The target is UPF0102 protein Hipma_1460, from Hippea.

Target sequence: MLRLRKKDSNKIGRWAEEKAAHLLKNNGYTIIQRNFHCRDGEIDIIAQKGDLLVFIEVKARFDGSEPLEFVDLKKRSKIIKCAKFYMLKYKISDVDIRFDAIGIIKDATNWIKNAFMEE

Starting binder, a nanobody: QVQLVESGGGLVQAGGSLKVSCAASGRFFNLLAIAWFRQAPGKEREFVSGINPLGGTEYADSVKGRFTISRDNTKNTVSLQMDSLKPEDTAVYYCAAAYPDNENLSTASNYSYWGQGTQVTVSS

In silico complex, binder last:
Amino acid sequence: MLRLRKKDSNKIGRWAEEKAAHLLKNNGYTIIQRNFHCRDGEIDIIAQKGDLLVFIEVKARFDGSEPLEFVDLKKRSKIIKCAKFYMLKYKISDVDIRFDAIGIIKDATNWIKNAFMEE
Amino acid sequence: QVQLVESGGGLVQAGGSLKVSCAASGRFFNLLAIAWFRQAPGKEREFVSGINPLGGTEYADSVKGRFTISRDNTKNTVSLQMDSLKPEDTAVYYCAAAYPDNENLSTASNYSYWGQGTQVTVSS
Repeated sequence: MLRLRKKDSNKIGRWAEEKAAHLLKNNGYTIIQRNFHCRDGEIDIIAQKGDLLVFIEVKARFDGSEPLEFVDLKKRSKIIKCAKFYMLKYKISDVDIRFDAIGIIKDATNWIKNAFMEE
Repeated sequence: QVQLVESGGGLVQAGGSLKVSCAASGRFFNLLAIAWFRQAPGKEREFVSGINPLGGTEYADSVKGRFTISRDNTKNTVSLQMDSLKPEDTAVYYCAAAYPDNENLSTASNYSYWGQGTQVTVSS
């Protein structure tokens, strides 16, 4: 895995999030919130389409050394907890939810719907 | 997709009161920031009041103490109670909504969804 300086990594993360947001909009999704922070984690993008609420992890890689659909178990747990907090904070209930991953490698994108589920 | 419908506009004498309401469609109303803007003939549209998803409010200086914004997430409505009305308050009042990226409620370009407007006329 290519290790970048912290400042360069932040620029790549913002670039990847912007590309992911454009992909979502082009596919009929509405961006509700970006970079939602909670105590132990964060959610990169929260989006909706109709009655579906989607929590999206965005991954940026230069060389594709890690599979984009693979979100490790610790990260999955943090995202799920953060999504539950989001839904509690804004009193969202009785809604279909989905957890997605969007990978950005240079000009290529890979969007994995239902990349993981709450177990 | 959010649709906004204003109601409650009309003619009122100076010093009177009027309540305008904004009904919003959609499943995720409680995630919207909602604001009122107004536009008088020949003037630019100006911010009146806004309310964020958590109930925080903002008011233009010209209406502070006279106008009160509130939201009812069970009825998907935002209301603006306008007291001590002045002829200068005469305008078309627009409801606007967005899923907020920041805390700024007063900038019109931050709002993605707009109603058709309701006329408020305050006679002297």

Every structure and every effect on binding described here is a computed prediction, and none has been measured.

When Arg27Lys + Leu31Tyr is introduced into the binder, the predicted complex is far weaker. In the starting design, Arg27 touches target Asp51 and hydrogen-bonds to the backbone of target Asp94, while Leu31 nestles among target Ile32, Tyr86, Tyr90 and Ile92. The variant cannot be placed reliably, so its contacts are unknown. Tyrosine may be too bulky for that hydrophobic pocket, although either CDR1 substitution could contribute.

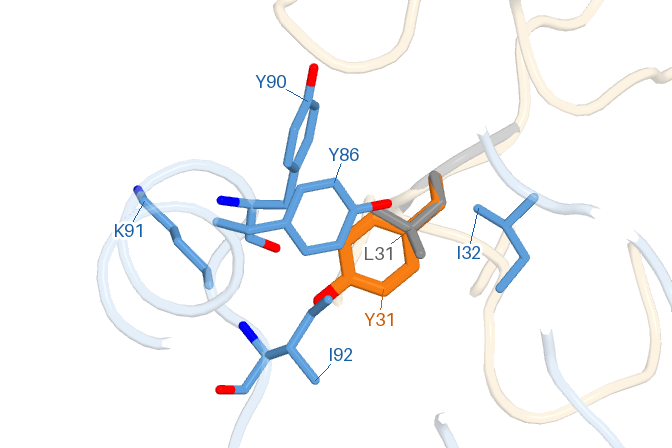
Leu31Tyr overlaid on the earlier pose, with the old side chain gray, the new one orange and target Ile32, Tyr86, Tyr90 and Ile92 blue. The close-ups each come from a single predicted structure, whose polar contacts are dashed; some don't hold up in repeat predictions, and the text doesn't count them.

If the binder is given Pro100Ile, it is expected to bind better than the starting design. This CDR3 proline only grazes target Ile32, and isoleucine makes no lasting contact, so the contacts do not explain the gain. Removing proline's backbone constraint may let the loop settle differently. This variant becomes the best design so far.

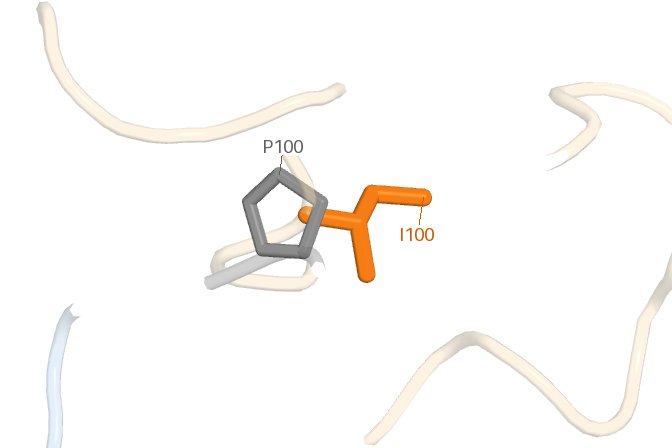
Pro100Ile, with no target residue near enough to be drawn.

With Tyr99His + Tyr113His, predicted binding deteriorates relative to the best design so far. In CDR3, His99 lies against target Thr30 and Ile32 as the tyrosine does, while position 113 loses a marginal contact with Thr30. The smaller, more polar histidine may cover target Ile32 less well, but the pair does not separate the two effects.

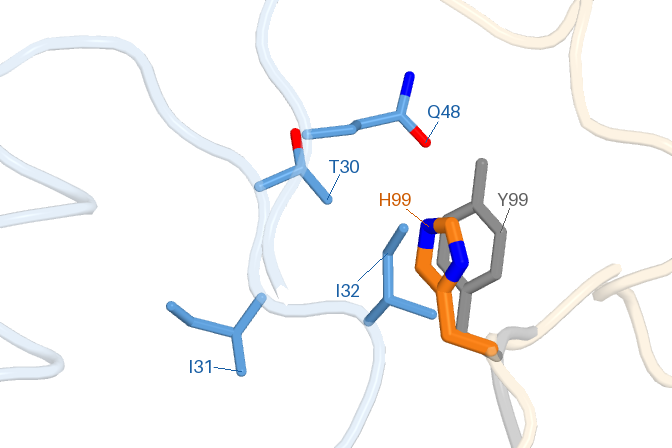
Tyr99His beside target Thr30, Ile31, Ile32 and Gln48.

When Arg27Thr + Asp101Met is introduced, the modelled complex is about as tight as before. Arg27 reaches target Asp51, Val95 and the Asp94 backbone, whereas threonine stays against Asp51 and hydrogen-bonds to target Gln48 and the Gly50 backbone. In CDR3, Met101 keeps the aspartate's contact with target Gln33 and adds target Tyr90. New contacts need not bring a net gain, and neither substitution is kept.

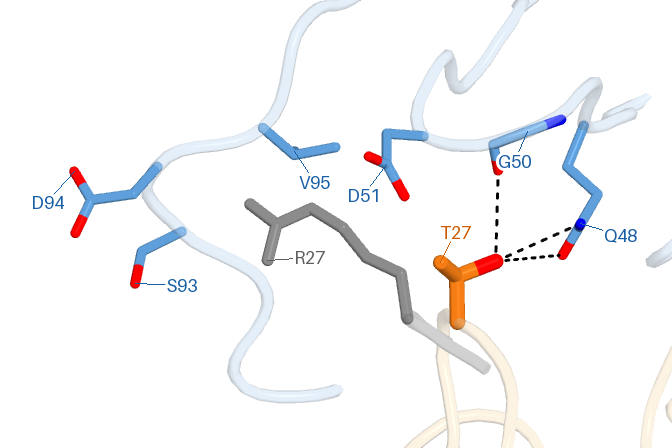
Arg27Thr among target Gln48, Gly50, Asp51, Asp94 and Val95.

Given Leu31Trp alone, the binder is predicted to bind far worse. Leucine fits among target Ile32, Tyr86, Tyr90 and Ile92, but with tryptophan no dependable binding arrangement emerges. Here the loss belongs to a single substitution. Both side chains are hydrophobic, which suggests that the pocket also selects for size and shape.

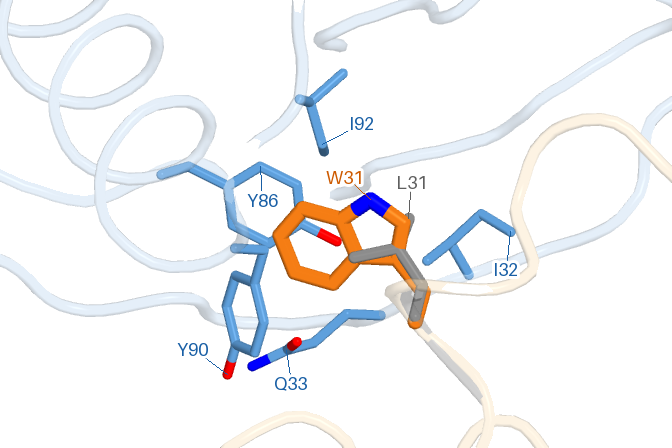
Leu31Trp superimposed on the earlier pose, amid target Ile32, Tyr86, Tyr90 and Ile92.

For Tyr99Phe + Asp101Glu, computed binding is essentially unchanged. Phenylalanine retains the contacts with target Thr30 and Ile32, suggesting that the tyrosine hydroxyl is dispensable. Glutamate preserves the negative charge and the contact with target Gln33, and adds a hydrogen bond to it. The best design so far still carries only Pro100Ile.

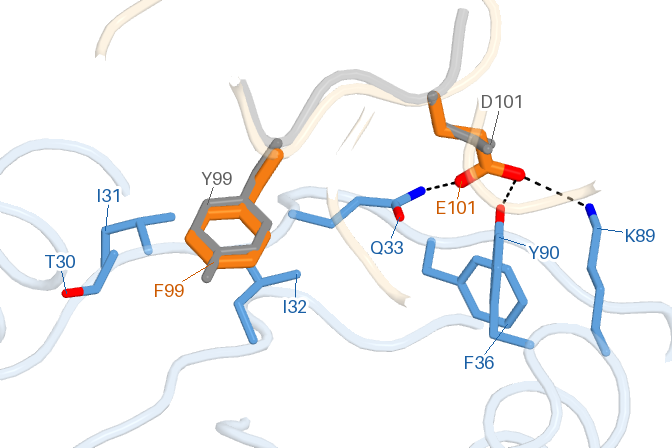
Tyr99Phe + Asp101Glu near target Thr30, Ile32, Gln33 and Tyr90.

When Pro53Trp + Leu54Tyr is introduced, the predicted complex is much weaker. In CDR2, Pro53 rests on target Tyr90, and Leu54 on target Lys89 and Tyr90, at the end of a helix. The variant's position on the target is uncertain. Two large aromatic rings may crowd this surface, though neither can be blamed individually.

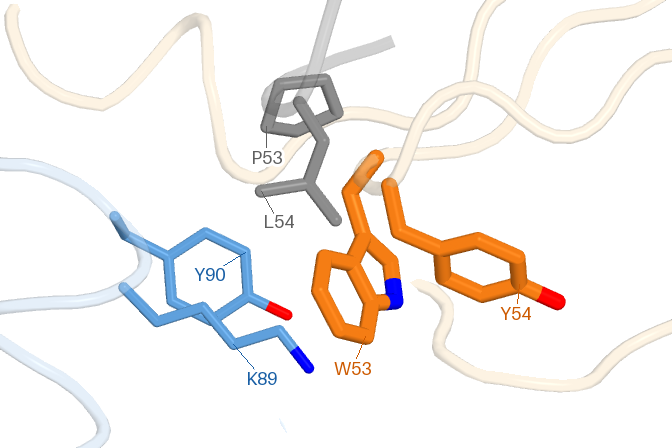
Pro53Trp + Leu54Tyr with target Lys89 and Tyr90.

If the binder receives Tyr99His + Asp101Gly, it is expected to bind worse. His99 again meets target Thr30 and Ile32, while glycine gives up the aspartate's contact with target Gln33 and may loosen the loop. Both variants containing His99 fall behind, which casts suspicion on histidine without isolating it.

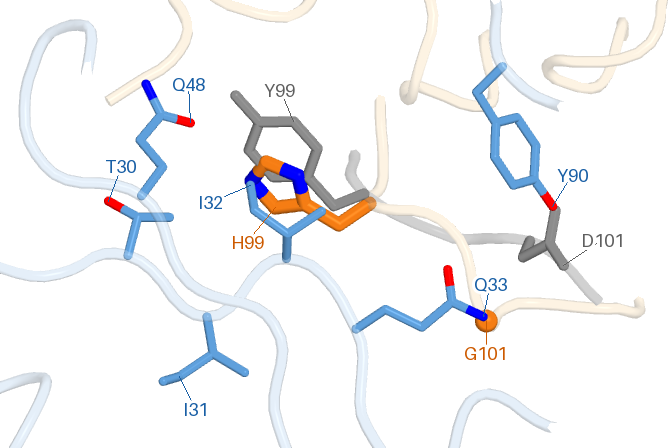
Tyr99His + Asp101Gly alongside target Thr30, Ile32 and Gln33.

With Phe28Thr + Leu54Ile, modelled binding deteriorates sharply. Phe28 in CDR1 spreads across target Gln48, Asp51, Leu53 and Val95, and Leu54 touches target Lys89 and Tyr90. No trustworthy placement is available for the variant. A small, polar threonine probably cannot replace the broad ring, and isoleucine's branch near the backbone may also fit poorly.

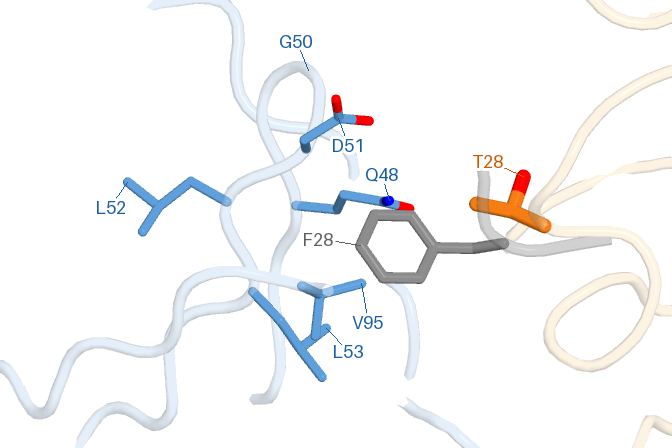
Phe28Thr facing target Gln48, Asp51, Leu53 and Val95.

When Ala33Arg + Tyr99Trp is introduced, the predicted complex is tighter. Position 33 in CDR1 has no persistent target contact before or after. Trp99 lies on target Thr30 and Ile32 as tyrosine does, and binder Ile100 now reaches target Tyr86. The larger ring may cover the target strand more fully, though an indirect effect of arginine is also possible. Both substitutions join Pro100Ile in the best design so far.

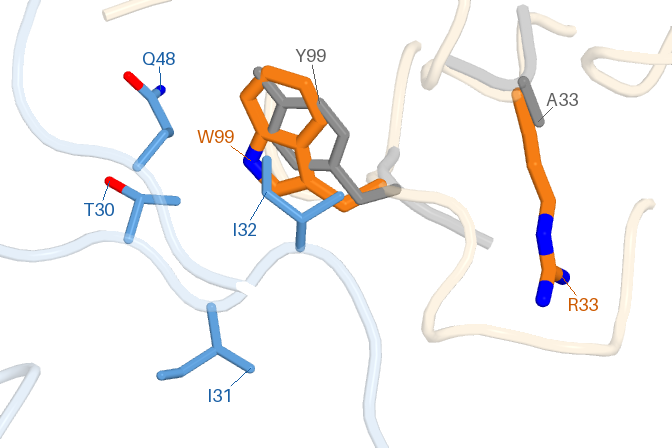
Ala33Arg + Tyr99Trp, shown with target Thr30, Ile31, Ile32 and Gln48.

Given Asn30His + Asp101Arg, this updated binder is expected to bind far worse. Asn30 in CDR1 hydrogen-bonds to the backbone of target Tyr90 and Lys91. Asp101 by now touches target Gln33, hydrogen-bonds to the target backbone at Ile32 and Arg34, and forms a salt bridge with Arg34. The variant's own contacts cannot be assigned. Histidine may miss the asparagine's bonding geometry, and arginine may be repelled by target Arg34.

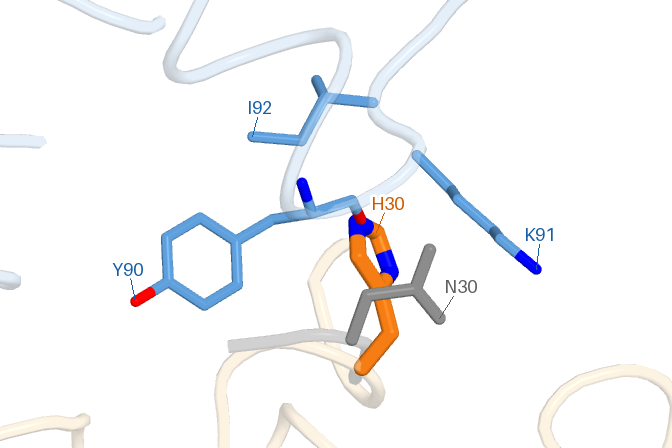
Asn30His next to target Tyr90, Lys91 and Ile92.

For Arg27Phe + Pro53Gly, predicted binding stays about level. Arg27, which now forms a salt bridge with target Asp51, gives way to a ring lying against target Gly50 and Asp51. Glycine loses proline's contact with target Tyr90. Elsewhere, binder Ile100 leaves target Tyr86, and binder Asp101 releases target Gln33 and the Arg34 backbone. Gains and losses may cancel, and the pair is not retained.

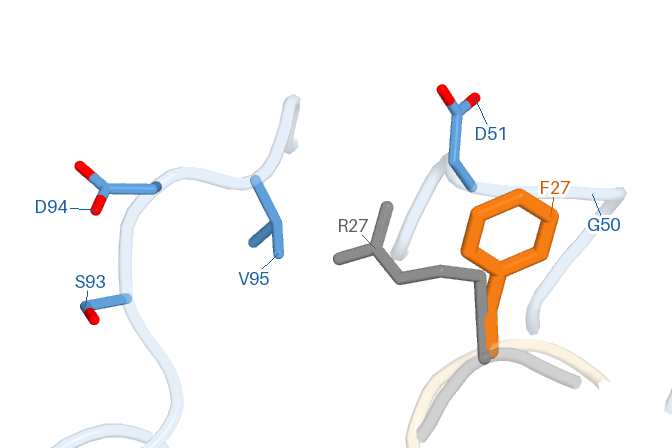
Arg27Phe near target Gly50, Asp51 and Asp94.

When Pro53Lys + Leu54Ile is introduced, the computed complex is far weaker. Both new side chains still touch target Tyr90, but position 54 loses target Lys89, and binder Ile100 loses target Gln33, Tyr86 and Tyr90. A positive charge near target Lys89, or the altered branching at position 54, may disturb packing as far away as CDR3.

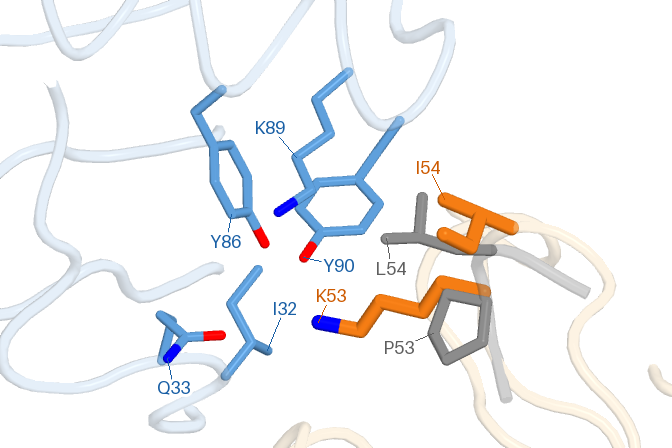
Pro53Lys + Leu54Ile with target Gln33, Tyr86, Lys89 and Tyr90.

If the binder is given Phe28Ile + Leu31Trp, it is predicted to bind much worse. Phe28 covers target Gln48, Leu53 and Val95, and Leu31 occupies the pocket formed by target Ile32, Tyr86, Tyr90 and Ile92. The variant finds no well-defined position. Leu31Trp alone is already very damaging in an earlier design, so this pair says little about isoleucine at position 28.

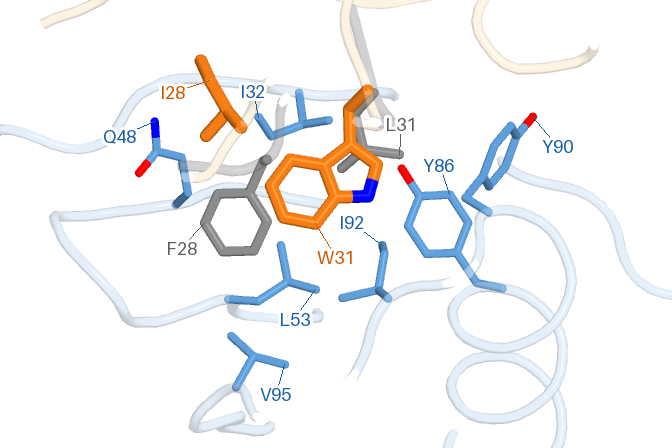
Phe28Ile + Leu31Trp overlaid on the earlier pose, with target Ile32, Leu53, Tyr86, Tyr90 and Val95.

With Arg27Tyr + Pro53Ala, predicted binding improves on the best design so far. Tyrosine trades the salt bridge with target Asp51 for packing against the target loop at Gly50 and Asp51, and alanine keeps the contact with target Tyr90. Comparison with Arg27Phe + Pro53Gly suggests that a methyl group preserves support that glycine cannot, though neither substitution is tested alone. Both are kept.

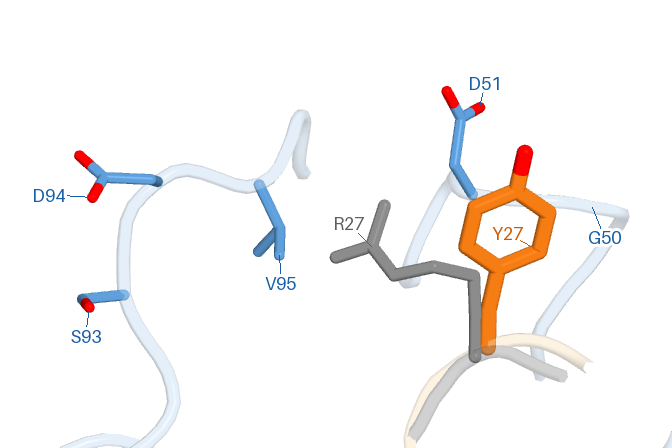
Arg27Tyr beside target Gly50, Asp51, Asp94 and Val95.

The best design overall carries Arg27Tyr + Ala33Arg + Pro53Ala + Tyr99Trp + Pro100Ile. It is predicted to bind far better than the starting design, with moderate confidence in the modelled interface.

Final sequence: QVQLVESGGGLVQAGGSLKVSCAASGYFFNLLRIAWFRQAPGKEREFVSGINALGGTEYADSVKGRFTISRDNTKNTVSLQMDSLKPEDTAVYYCAAAWIDNENLSTASNYSYWGQGTQVTVSS

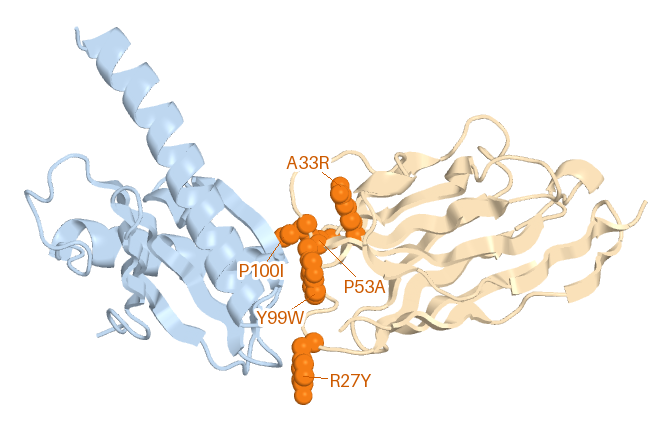
The whole final complex, with the target pale blue, the binder pale orange and the side chains that differ from the start as orange spheres.

Against this target, the predictions favor keeping the core of the binder's CDR1. That means Phe28 over target Leu53 and Val95, Asn30 bonded to the backbone of target Tyr90 and Lys91, and Leu31 in the pocket of target Ile32, Tyr86, Tyr90 and Ile92. The evidence is most direct for Leu31.

Around that core, mostly on the evidence of paired substitutions, they favor tyrosine at binder position 27 against the target loop, and a compact alanine at 53 with leucine at 54 against target Tyr90. In CDR3, they favor a large, mostly nonpolar ring at 99 over target Thr30 and Ile32, and isoleucine at 100, which ends up against target Gln33, Tyr86 and Tyr90. Binder Arg33 accompanies a gain but has no evident role at the interface.

The predictions argue against bulky aromatics at binder position 31 and histidine at 99. With less certainty about the individual culprit, they also discourage replacing Phe28, Asn30 or Leu54, placing tryptophan or lysine at 53, and reversing the charge at 101.